The binder covers a mostly helical face of the target, plus a short piece of strand, where greasy aromatic surface lies beside charged and polar side chains. The target is an anti-sigma factor antagonist from Streptacidiphilus, a member of a family that frees sigma factors by binding the proteins that hold them. The binder is a nanobody of 120 residues. Both chains are numbered straight through from their first residue, not by an antibody scheme.

Target sequence: MTIQWHLTTRQEADVLQITGYLGDDAVHRFSGAVGWALARGQGPLLLDLSRLKGWSAGGRDAVADAAAQLAEQGRRLELVAGPGDPDLPPPADLTVHADLASALTAHAGPTVDGSVWHSSHWRD

Starting nanobody: EVQLAESGGGLVEPGGSLRLSCAASGRTSSIFMMGWGRQAPGKQRELVATIDIDGLTNYVDSVKGRFTISRDNAKNTVYLQMNSLKPEDTAVYYCNAFWYEGRYRWSSSWGQGTQVTVSS

Predicted complex (target, then binder):
Amino acid sequence: MTIQWHLTTRQEADVLQITGYLGDDAVHRFSGAVGWALARGQGPLLLDLSRLKGWSAGGRDAVADAAAQLAEQGRRLELVAGPGDPDLPPPADLTVHADLASALTAHAGPTVDGSVWHSSHWRD
Amino acid sequence: EVQLAESGGGLVEPGGSLRLSCAASGRTSSIFMMGWGRQAPGKQRELVATIDIDGLTNYVDSVKGRFTISRDNAKNTVYLQMNSLKPEDTAVYYCNAFWYEGRYRWSSSWGQGTQVTVSS
Repeated sequence: MTIQWHLTTRQEADVLQITGYLGDDAVHRFSGAVGWALARGQGPLLLDLSRLKGWSAGGRDAVADAAAQLAEQGRRLELVAGPGDPDLPPPADLTVHADLASALTAHAGPTVDGSVWHSSHWRD
Repeated sequence: EVQLAESGGGLVEPGGSLRLSCAASGRTSSIFMMGWGRQAPGKQRELVATIDIDGLTNYVDSVKGRFTISRDNAKNTVYLQMNSLKPEDTAVYYCNAFWYEGRYRWSSSWGQGTQVTVSS
């Protein structure tokens, strides 16, 4: 089993939706999707798991490691929903939003001008 | 770790075609995905296409049906066939590769870029 992904760039955040099953065999696809999202911007990355059927321990660990790697580069990884497996809950140190609307609202607040400040990351 | 060399850019009329090539060298055995991005003047770099080690391809919506990413049998070279080119496709096109440095830790690099210009 594997995943598919779709990246949507937004003013508030980039949204990376994944669907399918994030097992060990799919981790390279997840890592690649995160890498492409990193190449596009400086703001937070929302990982939308609302349509993910499940993950292995390796898939969950890959999400935790991606969050740590993004944090080293000054970017936040936050989750939307999760697969709902009580034995494999989302990593405890990551922010988890109930739905995408809540996540986007959290990033659209009074810091919008600060997010616009990040627009200076464009290269000439 | 991984070095990338793009070629195949140039000037072409609207509706025309170009084929970009990207050769990877260095630590190529740990590459798990290669692809192409592009950057137009005054804009952010955007994804165009990817191909992973299993041959699965992904495209941004603006190029679906017109661009095709492929990999040769050696796995160290990827191509971007660009058909039905439009002035909006004008950009520097950058090859990109992603490789693992550890179990889940990865790195990426971009090539130097090749200019594609679509105009009359």

All structures and binding outcomes described here are computed; none has been measured.

In the starting model, three patches matter. The target's W36 is the greasy centre, met by M33, L47, T50, N96, F98 and W110 of the binder, while N58 packs against W5 on the strand nearby. Next to it is a polar, positively charged patch, H28 and R29, faced by D52 and D54, with Y100 reaching H28 and S31. Further along, W106 sits among V34, G35, L38 and Q69, and R105 forms a salt bridge with E72. Each step below tries one mutation on the incumbent, which is replaced only when the mutation is predicted to do better.

Step 1 is N96->W, in CDR3. It is predicted to weaken binding severely, and the starting design remains the incumbent. N96 packs on the target's W36; with W96 the model settles on no reliable placement, so no new contacts can be read. A likely reason is size: tryptophan is far bulkier than asparagine, and the space beside W36 is already shared with other binder side chains.

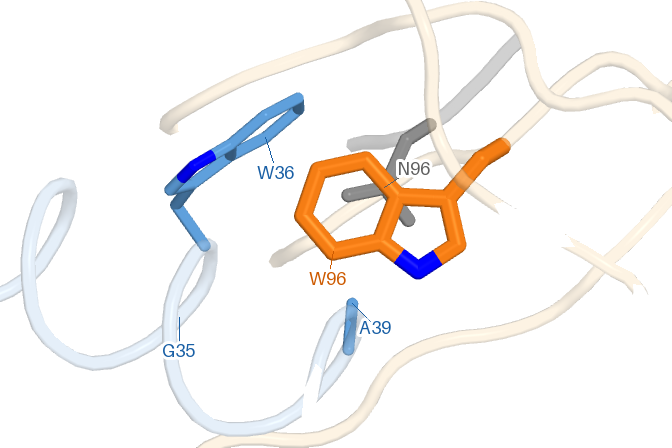
Binder mutation N96->W near target residues G35, W36 and A39, with the old side chain in gray, the new one in orange and the target's residues in blue. The close-ups each come from a single predicted structure, whose polar contacts are dashed; the text goes by what most predictions agree on, which may be fewer bonds.

Step 2 is G35->P, in CDR1. The mutation is predicted to be highly damaging, so the incumbent stands. G35 of the binder makes only slight contact with the target's W36, and the model with P35 is too uncertain to interpret. Lost contact therefore explains little. Proline restricts the backbone where glycine leaves it free, so the harm may come through the loop's shape.

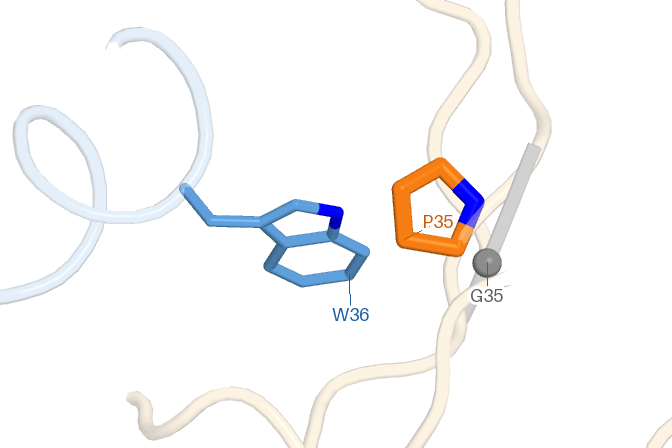
Binder mutation G35->P beside target residue W36, with the variant laid onto the earlier design's pose.

Step 3 turns to CDR2 with N58->D. This is predicted to destabilize the complex by a wide margin, and the incumbent is kept. N58 packs on W5 of the target, an aromatic neighbour. D58 has no trustworthy pose, but the swap puts a negative charge where a neutral side chain met an indole ring, and that poor match is a plausible cause.

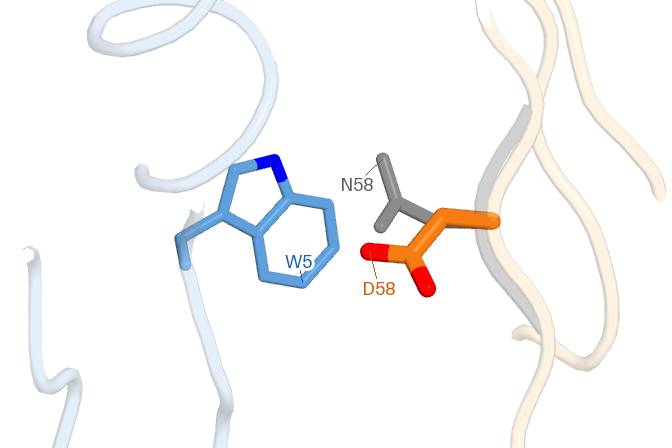
Binder mutation N58->D beside target residue W5, with the variant laid onto the earlier design's pose.

Step 4 tests the same position with N58->H. Again binding is predicted to weaken greatly, leaving the incumbent in place. The packing of N58 on W5 is the contact at stake, and the model cannot say with confidence where H58 goes. Histidine has a ring that could in principle stack on tryptophan, but it is also polar and larger than asparagine; either trait may count against it here.

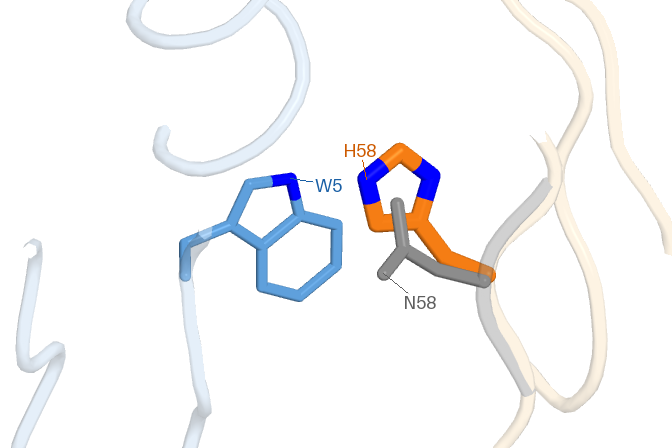
Binder mutation N58->H beside target residue W5, with the variant laid onto the earlier design's pose.

Step 5 is Y100->I, in CDR3. It is predicted to be damaging, though less drastically than the mutations before it, and is not carried forward. Y100 packs on the target's H28 and hydrogen-bonds to S31. I100 yields no dependable pose. Isoleucine is nonpolar and has neither hydroxyl nor ring, so it cannot replace that hydrogen bond, which probably accounts for part of the loss.

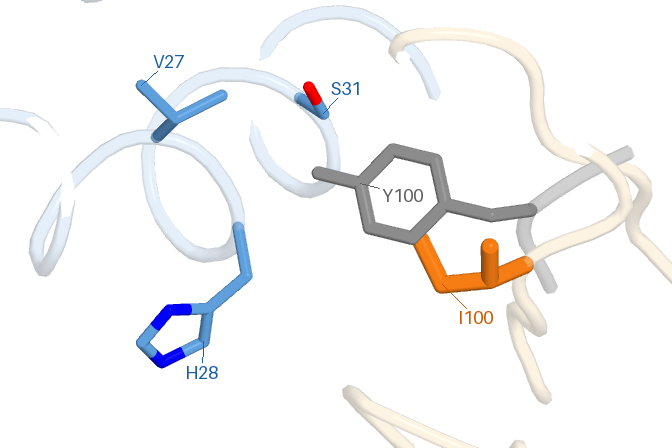
Binder mutation Y100->I near target residues V27, H28 and S31.

Step 6 is D52->R, in CDR2. The model predicts that it strongly destabilizes the complex; the incumbent is unchanged. D52 packs on H28 and forms a salt bridge with R29 of the target. The arginine variant has no settled placement, yet the charge problem is simple: a positive side chain now faces the target's own arginine, so attraction likely gives way to repulsion.

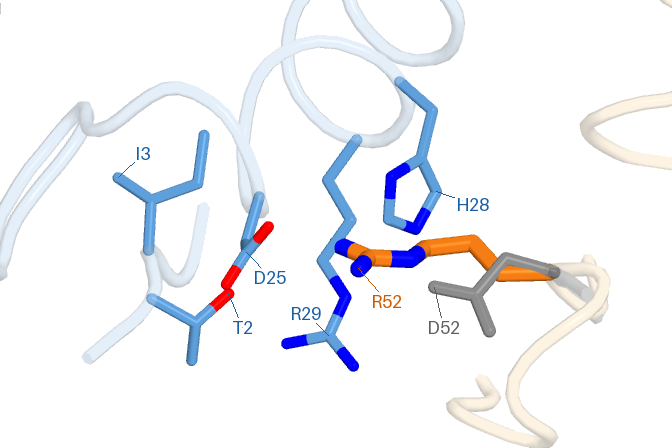
Binder mutation D52->R near target residues T2, I3, D25, H28 and R29, with the variant laid onto the earlier design's pose.

Step 7 moves two residues along to D54->V. Binding is predicted to weaken sharply, and the mutation is dropped. D54 hydrogen-bonds to H28 and forms a second salt bridge with R29. Although V54 cannot be placed with confidence, valine has no charge and no hydrogen-bonding group in its side chain, so it can supply neither interaction. That is the probable cost.

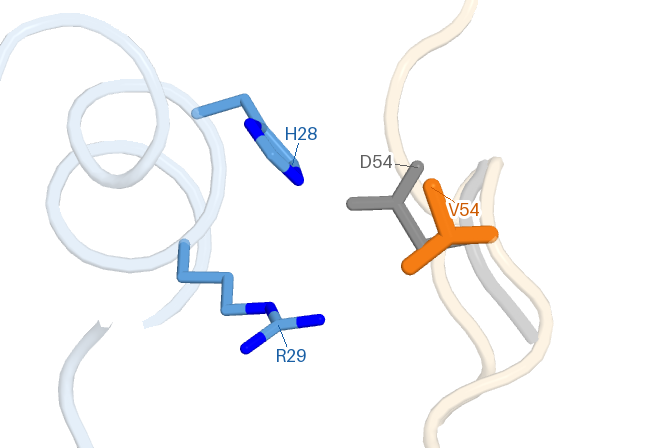
Binder mutation D54->V near target residues H28 and R29, with the variant laid onto the earlier design's pose.

Step 8 is F32->N, in CDR1. This one is predicted to be tolerated, with binding about the same, and without a gain it does not displace the incumbent. F32 packs on H28 and S31; N32 instead hydrogen-bonds to the backbone of H28. Elsewhere, M33 and T50 gain packing on W5, and W106 gains a hydrogen bond to Q69 but loses its packing on V34. The exchange of greasy contact for polar contact seems to come out roughly even.

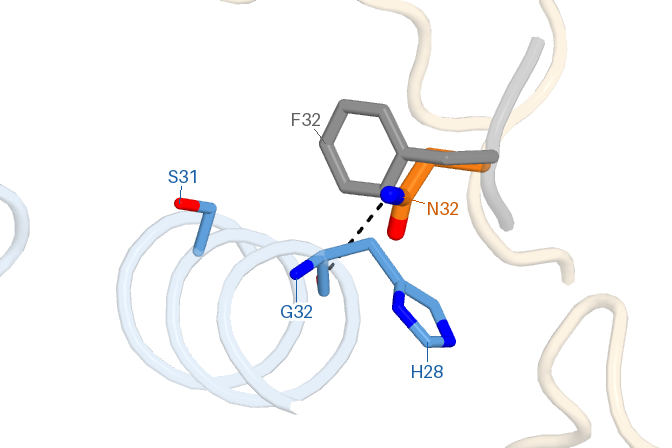
Binder mutation F32->N near target residues H28, S31 and G32.

Step 9 goes back to position 54 with D54->Y. The result is predicted to be severely damaging, and the incumbent still has D54. Its hydrogen bond to H28 and salt bridge with R29 are again what is at risk, and the tyrosine model offers no firm pose. Tyrosine can hydrogen-bond, but it is normally uncharged and much larger, so the missing negative charge is the likeliest fault.

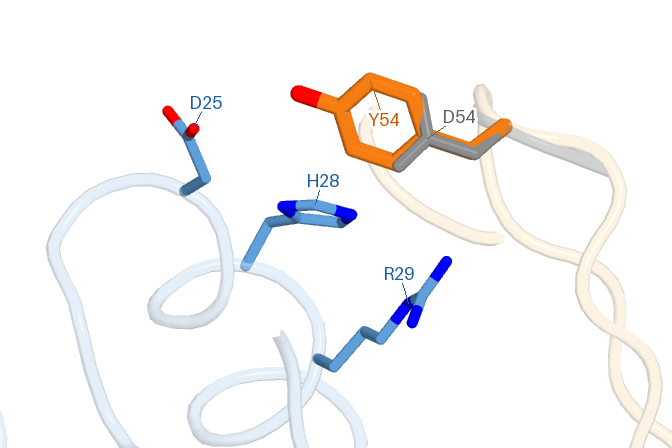
Binder mutation D54->Y near target residues D25, H28 and R29, with the variant laid onto the earlier design's pose.

Step 10 is D52->T. It is predicted to weaken binding by a large amount, so D52 stays. Threonine is small and polar, and introduces no repulsive charge, but it cannot form the salt bridge that D52 makes with R29. The variant's contacts remain unresolved; loss of the negative charge is the simplest explanation.

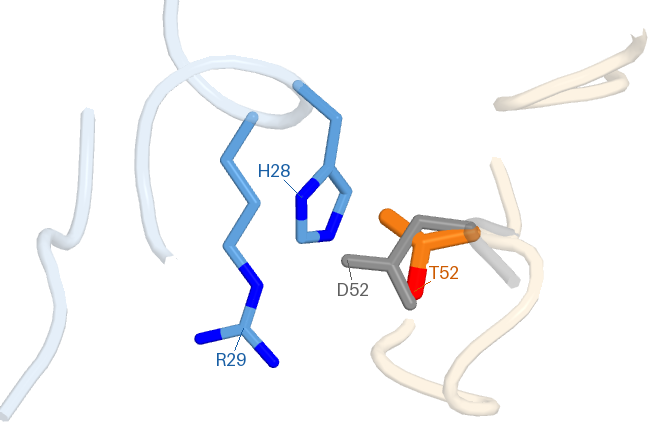
Binder mutation D52->T near target residues H28 and R29, with the variant laid onto the earlier design's pose.

Step 11 is F98->L, in CDR3. Despite being a greasy-for-greasy exchange, it is predicted to be strongly destabilizing and is set aside. F98 packs on G35 and W36 of the target. No clear pose emerges for L98, but leucine lacks the flat aromatic ring that phenylalanine can set against tryptophan, which may be why it falls short.

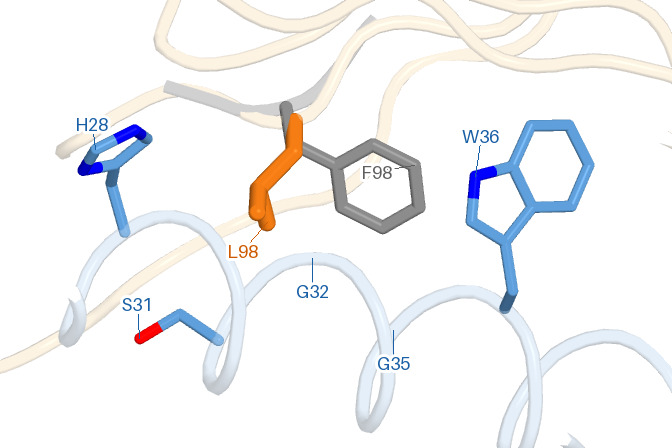
Binder mutation F98->L near target residues H28, S31, G32, G35 and W36, with the variant laid onto the earlier design's pose.

Step 12 is N58->V. It is predicted to strengthen binding greatly, and the design carrying V58 becomes the incumbent. Where N58 packed on W5 alone, V58 packs on W5, W36 and H118 of the target. The whole pose shifts: L47 gains A39, T50 gains a hydrogen bond to W36 and L56 gains S119, while N96, F98 and W110 lose their packing on W36. A compact nonpolar side chain probably suits this aromatic surface better than a polar one, though the shift makes its own share hard to separate.

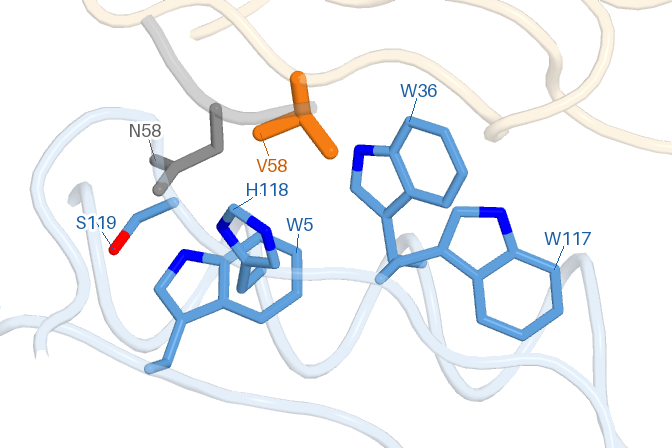
Binder mutation N58->V near target residues W5, W36, W117, H118 and S119.

Step 13 is Y100->H, tried on the V58 design. It is predicted to be damaging to a moderate degree, and the incumbent holds. There, Y100 packs on H28 and S31 and hydrogen-bonds to S31 and to the backbone of V27 and H28. H100 keeps only the packing on H28. The lost hydrogen bonds plausibly explain the drop: histidine is polar, but smaller than tyrosine and without its hydroxyl.

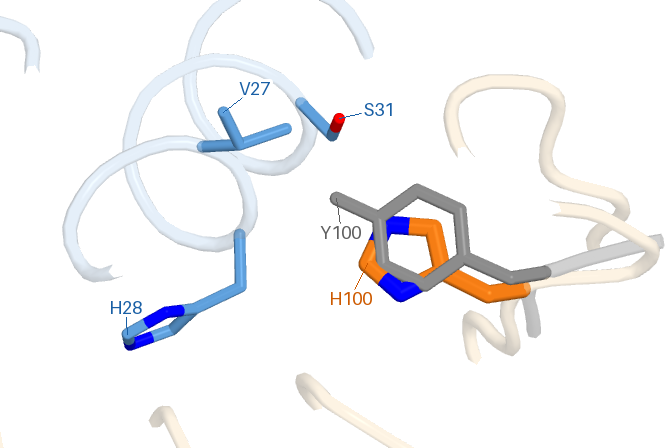
Binder mutation Y100->H near target residues V27, H28 and S31.

Step 14 is M33->T, in CDR1. The complex is predicted to be heavily destabilized, and M33 is retained. In the incumbent M33 packs on the target's G32, and the threonine version gives no pose worth reading. Threonine is shorter and more polar, so it probably fills this greasy spot less well, but one modest contact hardly explains so large a loss.

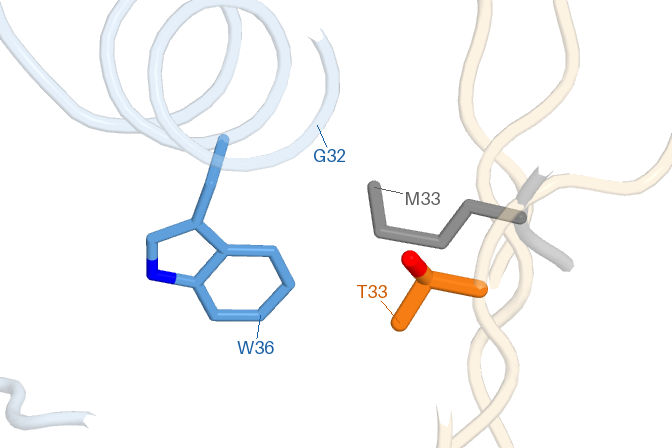
Binder mutation M33->T near target residues G32 and W36.

Step 15 is L56->F, in CDR2. It is predicted to be advantageous, a clear gain, and F56 joins V58 in the new incumbent. L56 packs on R29, S119 and S120; F56 keeps only R29. Meanwhile D54 gains a salt bridge with R29, and Y100 loses its hydrogen bond to the backbone of V27. An aromatic ring can pack favourably against a positively charged arginine, which may help, but the contacts alone do not fully account for the improvement.

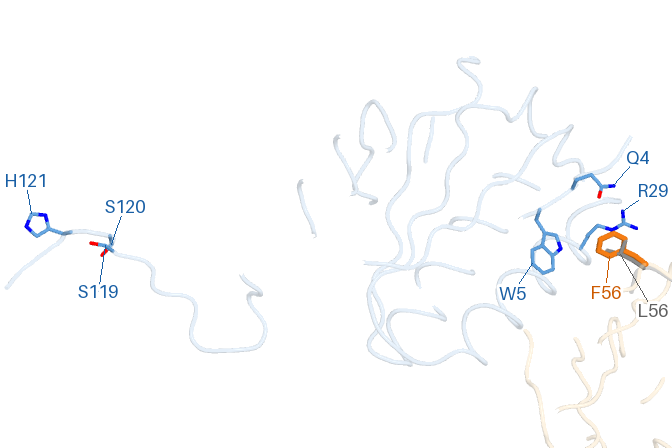
Binder mutation L56->F near target residues Q4, W5, R29, S119, S120 and H121.

Step 16 is V58->W. This is predicted to weaken binding drastically, and the incumbent keeps V58. V58 packs on W5 and W36, whereas W58 holds only W5. The pose shifts again: F98 gains packing on W36, but L47 loses A39, T50 loses its hydrogen bond to W36 and V60 loses its packing there. Tryptophan is nonpolar enough for the site, so its bulk is the likelier problem.

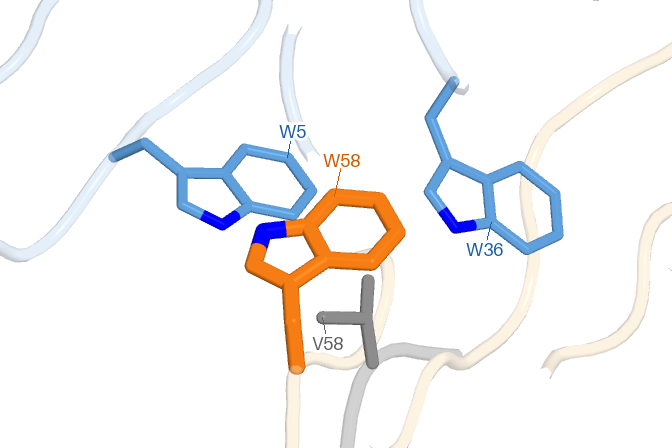
Binder mutation V58->W near target residues W5 and W36.

The best design overall is therefore the starting nanobody with N58->V and L56->F, predicted to bind far more strongly than the start.

Best design: EVQLAESGGGLVEPGGSLRLSCAASGRTSSIFMMGWGRQAPGKQRELVATIDIDGFTVYVDSVKGRFTISRDNAKNTVYLQMNSLKPEDTAVYYCNAFWYEGRYRWSSSWGQGTQVTVSS

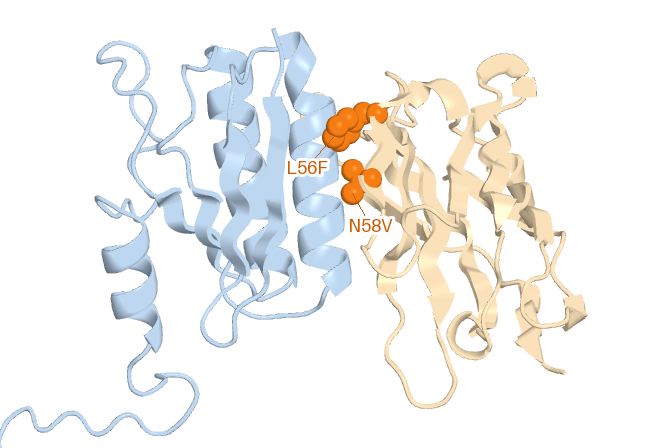
The whole complex of the best design, with the target in pale blue, the binder in pale orange and the side chains that differ from the start shown as orange spheres.

For this target, the predictions favour a binder that matches each patch in kind. Facing H28 and R29, positions 52 and 54 should stay acidic: neutral replacements fail at both, and a positive one fails at 52. Position 56 beside R29 does better with phenylalanine than with leucine, for reasons only partly visible. Against W5 and W36, position 58 wants a compact, nonpolar side chain; acid, histidine and tryptophan all do badly there, though the gain from valine comes with a shift of the whole pose.

Position 100 should remain tyrosine, which combines packing on H28 with hydrogen bonds that isoleucine and histidine do not reproduce. M33 and F98 are also best left as they are, and bulk at 96 or proline at 35 is best avoided, though each rests on a single substitution. Position 32 is more forgiving, since phenylalanine and asparagine come out about equal. Y104, R105 and W106 supply much of the remaining contact, including the salt bridge with E72, but were never varied, so keeping them is a cautious choice, not a tested lesson.